# Antibody contacts at a strand and loop of a *Pyramidobacter* killer protein

An exposed strand and loop pose a mixed chemical problem: a binder must replace the water around charged side chains and backbone groups while also covering the hydrocarbon between them. Here that surface belongs to the plasmid maintenance system killer protein of *Pyramidobacter*, and the binder is an antibody Fv. All structures and binding effects described here are computed, not measured.

Target sequence: MLTTFKSKRLERVCTSDKAAIRAYGVEMAGKLVQRLNEIHAADSVDFLLAHRIGRCHELHGNLEGTLAMDLVQPHRLLFTRDGRIQGIEAVKITKIENDYH

Starting Fv: VH: EVQLVQSGAEVKKPGESLKISCKGSGYDFKDHNVGWVRQMPGKGLEWMGIIFLGYGYTRYSPSFQGQVTISADKSITTAYLQWSSLKASDTAMYYCARWMKPYGVSAVNLWGQGTLVTVSS VL: DIVMTQTPLSSPVTLGQPASISCRSSQSLLDYNGKDYLSWLQQRPGQPPRLLIYEASRLGSGVPDRFSGSGAGTDFTLKISRVEAEDVGVYYCMQEFDLPFTFGGGTKVEIK

Structure prediction before any mutation:
């Protein structure tokens, strides 16, 4: 799948190892790269859900339509479906969330 | 002016190599994807492949996978279509085309003038 | 691969009269976001293709409003409300739902 980003900051952190390390440290940067590689390798969000890649699951309530994958606890990678870009399914990365609750 | 300008017509023999070009101008080249379409004499359109300039990778039609190479040089805003060994069946008009910026729109919105490639013994 | 079937093969029309072109896909081009990934292209004699309609019904930049697109899922229609001499050429539907992109066989519009 392809990735789009809600902000330029998210794009920089998700596409540059140096920026990710600077923002979150080496362990988080490594996990973030792993999750993005898994997203890029998958053909669909349904594949991520069916195979529980990174414990991918749908959120509910006020975050209906958002999907989550685990990063280094308590952080999660949040994304939404973003249509198709020239024949390839896309997701929008919306947040690197600190899930304390 | 927003345009795609292709290299001139080519007359080649079977087994020769060829690289044709498509220069984009008047827009931010790396923000758009560029693809190639073949039209054989008197025939319809065939999609050959597309280079995703923002993502840095290429997708081919199965019919053209391994037959051609699609590439780009962002520094001179130019896309390329290349054969290592031409066949007589490669005789056709070749168009480059730009897809709209991917956010919220999926359409091919700009076409080059075409490059006629003639391959004959 | 998604097969695109276009009818008619040829559409001779009287100047000033409407024309209608049908396109059918072998699978739905509709995404969960409500968009149909279907474009219509015009190729005038000796010219490159030109975008007329995208996302089944949205008019391309600089395209006259006598052109319109309709349909959803697997069945799509291009209409020209009043054919002009400059509308002579071959019209293609093209799906952009899945790779490889595929075209209809074309419809030749000509003045009788």
């Amino acid at each position: 799948m392809l990735t789009t980003f809600k902000s330029k900051r998210l794009e920089r952190v998700c596409t540059s190892d140096k920026a990710a390390i600077r923002a979150y440290g080496v362990e988080m940067a490594g996990k973030l790269v792993q999750r993005l590689n898994e997203i890029h390798a998958a053909d669909s969000v349904d594949f991520l859900l069916a195979h529980r890649i990174g414990r991918c699951h749908e959120l509910h309530g006020n975050l209906e339509g958002t999907l989550a994958m685990d990063l280094v606890q308590p952080h999660r990678l949040l994304f939404t479906r973003d249509g198709r870009i020239q024949g390839i399914e896309a997701v929008k990365i919306t947040k690197i969330e600190n899930d304390y609750h | 002016e927003v345009q795609l300008v292709q290299s001139g017509a080519e007359v080649k023999k079977p087994g020769e190599s060829l690289k044709i070009s498509c220069k984009g101008s008047g827009y931010d080249f790396k923000d758009h994807n560029v693809g190639w379409v073949r039209q054989m004499p008197g025939k319809g359109l065939e999609w050959m492949g597309i280079i995703f300039l923002g993502y840095g990778y290429t997708r081919y039609s199965p019919s053209f996978q391994g037959q051609v190479t699609i590439s780009a040089d962002k520094s001179i805003t130019t896309a390329y279509l290349q054969w290592s060994s031409l066949k007589a069946s490669d005789t056709a008009m070749y168009y480059c085309a730009r897809w709209m910026k991917p956010y919220g729109v999926s359409a091919v919105n700009l076409w080059g003038q075409g490059t006629l490639v003639t391959v004959s013994s | 691969d998604i097969v695109m079937t276009q009818t008619p093969l040829s559409s001779p029309v009287t100047l000033g009269q409407p024309a209608s072109i049908s396109c059918r896909s072998s699978q739905s081009l509709l995404d969960y976001n409500g968009k149909d990934y279907l474009s219509w292209l015009q190729q005038r004699p000796g010219q490159p293709p030109r975008l007329l309609i995208y996302e089944a019904s949205r008019l391309g930049s600089g395209v006259p409003d006598r052109f319109s697109g309709s349909g959803a899922g697997t069945d799509f229609t291009l209409k020209i409300s009043r054919v002009e001499a400059e509308d002579v050429g071959v019209y293609y539907c093209m799906q952009e739902f899945d790779l490889p992109f595929t075209f209809g066989g074309g419809t030749k519009v000509e003045i009788k």

Numbering is sequential along each chain and follows no antibody scheme. At the start, light-chain loops surround target Arg84, both chains meet target Gln86, and heavy-chain tyrosines lie against target Leu2, Thr3 and Thr4.

## The loop around target Gln86

Round 1 introduces light-chain Phe101Asn, and with it in place the modelled binder appears to outbind the starting design. In CDR-L3, the phenylalanine simply rests against target Gln86. Asparagine keeps that contact and adds a hydrogen bond to the Gln86 backbone, suggesting that a small amide suits this polar loop. Light-chain Asp31 also gains a salt bridge to target Arg84, although heavy-chain Asn33 loses its bond to Gln86. This variant becomes the running best.

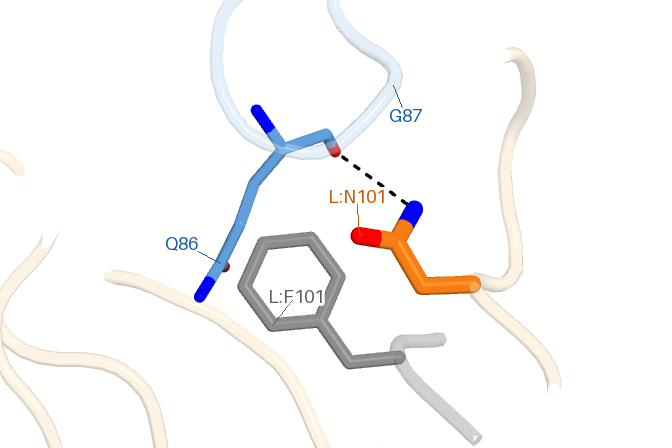
Light-chain Phe101Asn beside target Gln86 and Gly87, with the old side chain gray, the new one orange and target residues blue. In every panel, a dashed line is a polar contact in that particular model; the discussion ignores those that don't recur across predictions.

In round 2, the heavy-chain Ile50Arg variant is predicted to lose much of its affinity. Isoleucine in CDR-H2 packs against target Gln86, whereas arginine hydrogen-bonds to its backbone, and light-chain Asn101 loses its own bond there. The long, charged side chain may therefore disrupt a better arrangement.

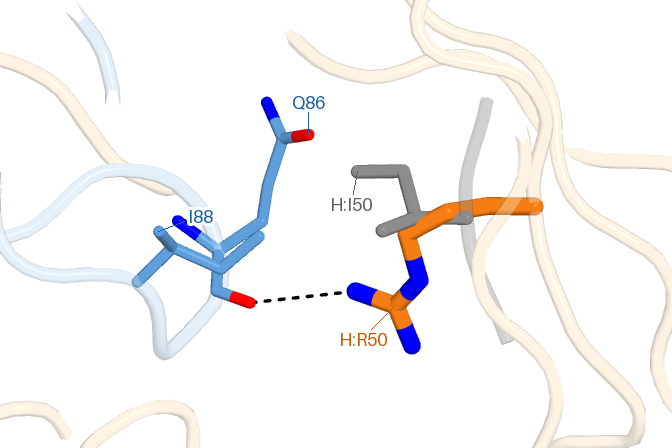
Heavy-chain Ile50Arg with target Gln86 and Ile88.

Computed binding strength for light-chain Leu99Val, in round 3, seems higher than for the running best. This CDR-L3 leucine touches target Gly87 and Ile88, while valine reaches only Gly87. Elsewhere, heavy-chain Arg59 gains a salt bridge to target Asp43, and heavy-chain Tyr55 a hydrogen bond to target Thr3. The shorter side chain perhaps lets the target settle against the heavy chain. Valine is carried forward alongside light-chain Asn101.

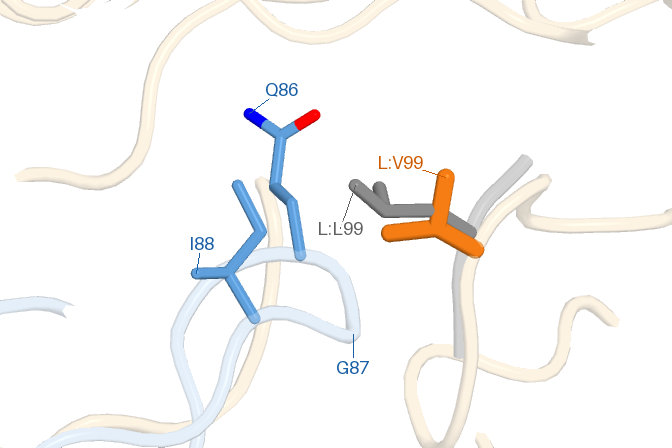
Light-chain Leu99Val with target Gln86, Gly87 and Ile88.

## Target Arg84 and its surroundings

With light-chain Tyr37Ser in place, the round 4 binder is predicted to fall far below the running best. The CDR-L1 tyrosine covers target Gly83 and Arg84 and hydrogen-bonds to the Arg84 backbone. Serine is probably too short to do either, though the variant yields no reliable structure to inspect.

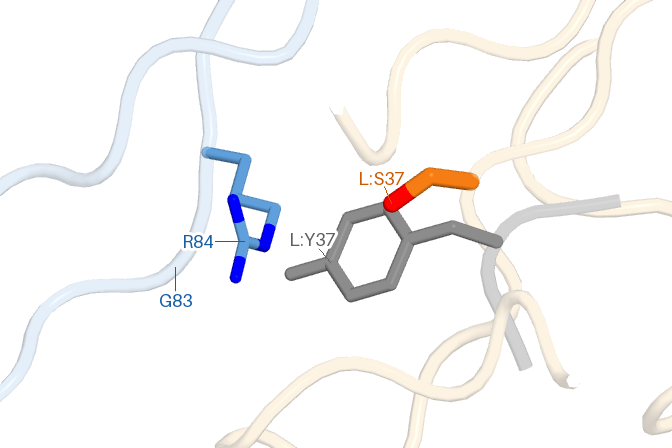
Light-chain Tyr37Ser with target Gly83 and Arg84.

Round 5 combines heavy-chain Tyr103Asn with light-chain Asp98His, and the variant is expected to keep about the affinity of the running best. In CDR-H3, asparagine gives up the tyrosine's contact with target Thr4. In CDR-L3, aspartate only grazes target Gly87, and histidine only grazes Gly87 and Arg84. Both positions seem peripheral, unless their effects cancel. Neither change is kept.

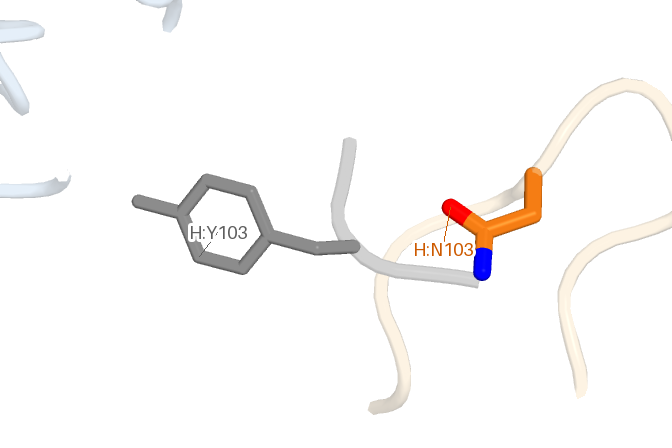
Heavy-chain Tyr103Asn, with the old binder laid onto the new pose and no target residue near enough to draw.

In round 6, predicted binding for light-chain Asn33Asp is weaker than for the running best. Either residue at this CDR-L1 position merely brushes target Gly83. Heavy-chain Tyr55 loses a hydrogen bond to target Thr3, but the local contacts do not explain the decline.

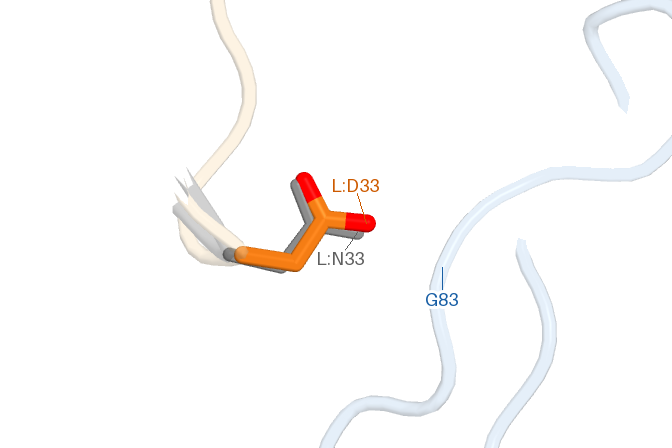
Light-chain Asn33Asp with target Gly83.

With light-chain Tyr37Phe and Val99Leu together in round 7, the modelled binder appears to underperform the running best badly, and its placement is uncertain. Phenylalanine retains the ring but lacks the hydroxyl for bonding to the target Arg84 backbone. Because the leucine only restores the round 1 design, which forms a defined complex, the missing hydroxyl is the likelier main cause.

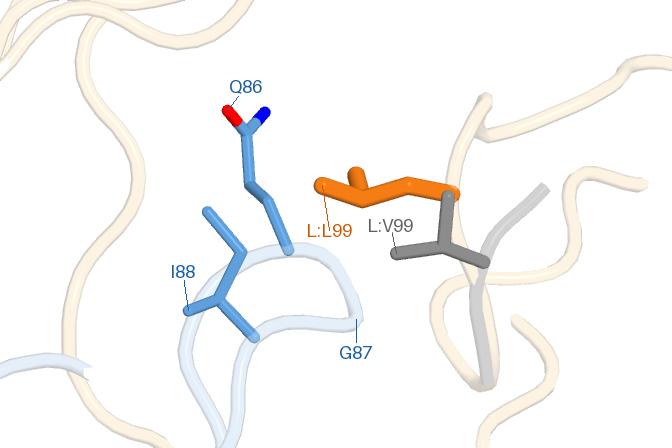
Light-chain Val99Leu with target Gln86, Gly87 and Ile88.

The round 8 variant, carrying heavy-chain Ser106Trp and light-chain Asp31Arg, is predicted to lose affinity sharply. The CDR-H3 serine scarcely reaches target Arg84, whereas the CDR-L1 aspartate forms a salt bridge with it. Arginine would replace that attraction with repulsion, and tryptophan adds considerable bulk. No dependable complex emerges, and this round alone cannot separate the effects.

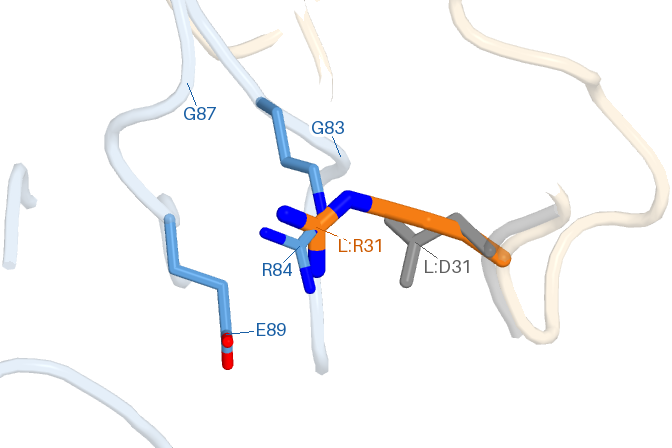
Light-chain Asp31Arg, laid onto the earlier design's pose, with target Gly83, Arg84, Gly87 and Glu89.

For light-chain Tyr32His with Tyr37Glu, in round 9, computed binding seems far weaker than for the running best. Histidine in CDR-L1 still lies against target Arg81 and hydrogen-bonds to it instead of to target Asp46. Glutamate touches target Arg84 but loses the backbone bond and the packing against Gly83. An opposite charge near Arg84 apparently cannot make up for what the pair removes.

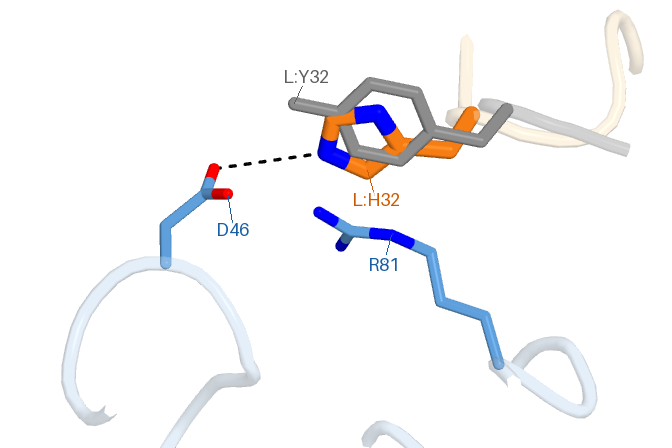
Light-chain Tyr32His with target Asp46 and Arg81.

## The heavy-chain loops and CDR-L3

With heavy-chain Gly104Pro in place, the round 10 binder is predicted to roughly match the running best. Neither residue makes lasting contact with the target, so this part of CDR-H3 seems to tolerate a stiffer backbone, although heavy-chain Tyr55 loses a hydrogen bond to target Thr3. Glycine stays.

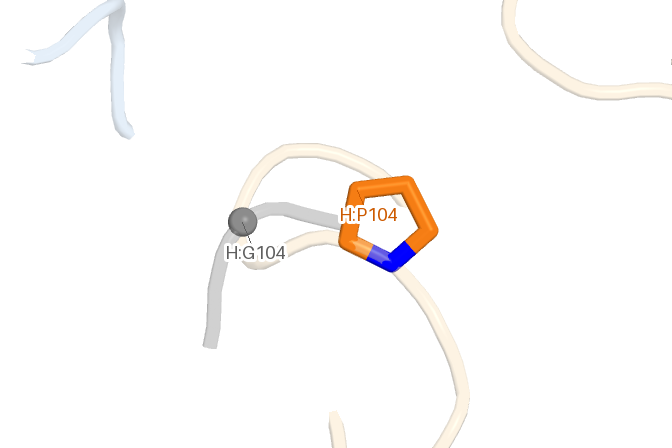
Heavy-chain Gly104Pro, with the old binder laid onto the new pose and no target residue within drawing range.

Round 11 pairs heavy-chain Arg59Tyr with light-chain Phe97Pro, and a large loss of affinity is expected. The CDR-H2 arginine pairs with target Asp43 and touches target Ile88, and tyrosine cannot supply its charge. The CDR-L3 phenylalanine packs against target Arg84 and bonds to it through its own backbone, which proline may distort. Either change could be responsible, and the variant cannot be placed with confidence.

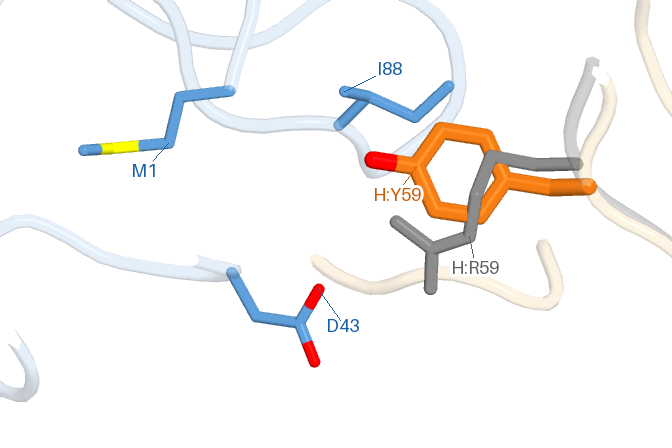
Heavy-chain Arg59Tyr, laid onto the earlier design's pose, with target Met1, Asp43 and Ile88.

In round 12, modelled binding strength for light-chain Tyr37Ile with Val99Leu seems far lower than for the running best, and no trustworthy pose results. Isoleucine offers target Arg84 neither a ring nor a hydroxyl. As in round 7, hydrocarbon alone appears insufficient at light-chain position 37.

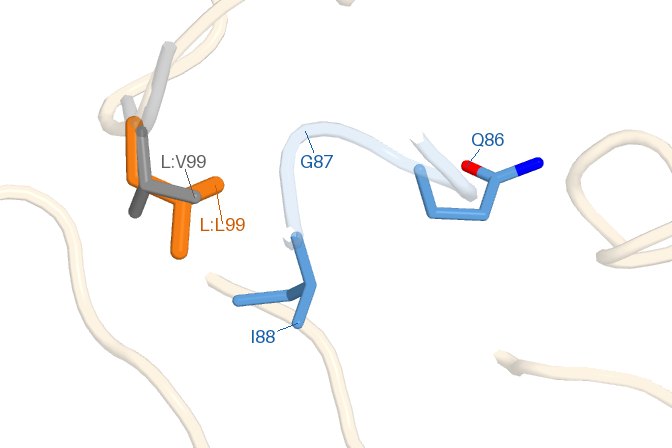
Light-chain Val99Leu beside target Gln86, Gly87 and Ile88.

With light-chain Phe97Leu and Asn101Tyr, the round 13 binder is predicted to trail the running best by a wide margin. The pair removes a ring from beside target Arg84 and replaces the amide bonded to the target Gln86 backbone with a bulky phenol. Crowding is plausible, but the bound geometry is unresolved.

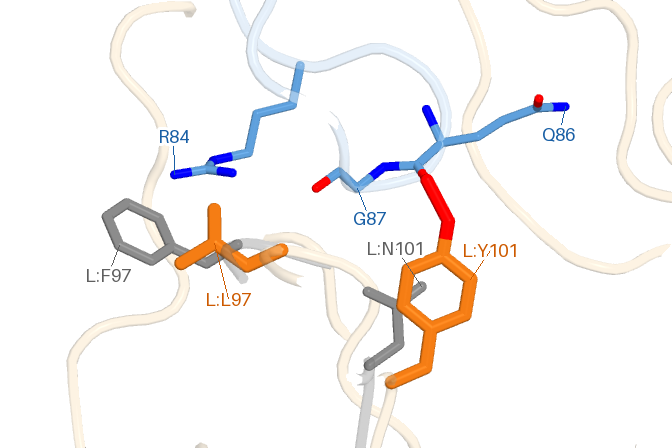
Light-chain Asn101Tyr and Phe97Leu with target Arg84, Gln86 and Gly87.

Round 14 makes light-chain Phe97Leu alone, and this variant is predicted to lose affinity. Leucine preserves the backbone bond and packing with target Arg84, while heavy-chain Tyr55 loses its bond to the target Thr3 backbone. An aromatic face may suit arginine's flat cation better. The loss is smaller than in round 13, implicating light-chain Asn101Tyr in the additional damage there.

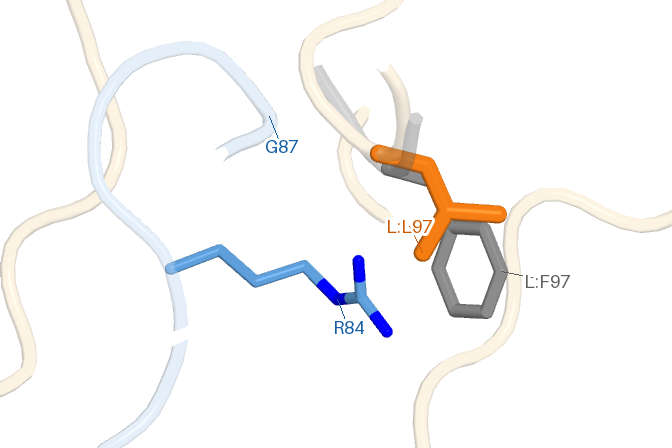
Light-chain Phe97Leu with target Arg84 and Gly87.

In round 15, computed binding strength for heavy-chain Ile50Leu with Ser106Trp seems far higher than for the running best. Leucine keeps the contact with target Gln86 and extends to Ile88. Where serine only skims target Arg84, tryptophan lies across target Thr4, Asp82 and Ile85 and hydrogen-bonds to Asp82, including its backbone. The indole's broad face and polar NH plausibly suit this mixed surface.

Heavy-chain Lys30 also gains contacts with target Phe5, Ser7 and Lys8, while heavy-chain Phe52 leaves target Ile85 and Ile88, and heavy-chain Arg59 loses its salt bridge. Both changes are kept, and neither can take sole credit. The tryptophan's fit here suggests that light-chain Asp31Arg is the main liability in round 8.

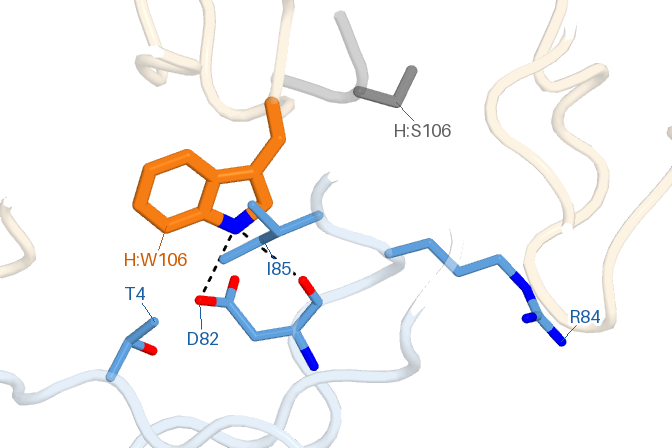
Heavy-chain Ser106Trp with target Thr4, Asp82, Arg84 and Ile85, the old binder laid onto the new pose.

## The interface as a whole

The best design carries heavy-chain Ile50Leu and Ser106Trp with light-chain Leu99Val and Phe101Asn. It is predicted to bind far better than the start, through a confidently modelled interface.

Final Fv: VH: EVQLVQSGAEVKKPGESLKISCKGSGYDFKDHNVGWVRQMPGKGLEWMGLIFLGYGYTRYSPSFQGQVTISADKSITTAYLQWSSLKASDTAMYYCARWMKPYGVWAVNLWGQGTLVTVSS VL: DIVMTQTPLSSPVTLGQPASISCRSSQSLLDYNGKDYLSWLQQRPGQPPRLLIYEASRLGSGVPDRFSGSGAGTDFTLKISRVEAEDVGVYYCMQEFDVPNTFGGGTKVEIK

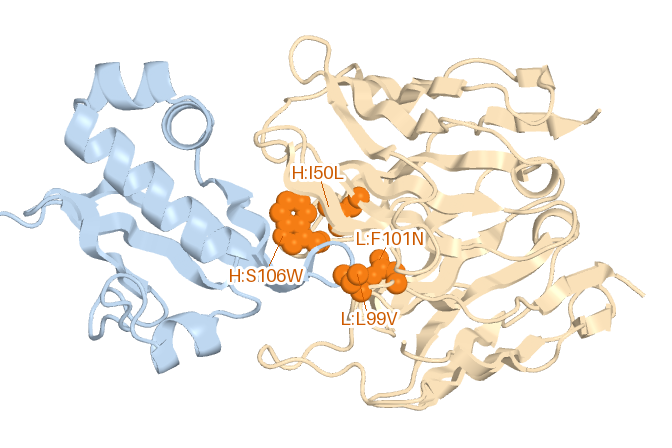
The final complex, with the target pale blue, the binder pale orange and side chains that differ from the start as orange spheres.

Around target Arg84, the predictions favor a light-chain cluster: tyrosine with its hydroxyl at 37, an aromatic ring at 97 and probably an acid at 31. At target Gln86 to Ile88, they favor a small light-chain amide at 101 and a compact hydrophobe at 99. In the heavy chain, they favor leucine at 50 together with tryptophan at 106, while the unvaried Phe52, Tyr55 and Tyr57 cover the target's N-terminal strand.

They disfavor arginine at heavy-chain 50, aspartate at light-chain 33, and probably arginine at light-chain 31 and tyrosine at light-chain 101. The preferred side chains tend to satisfy the target's exposed backbone while packing closely beside it.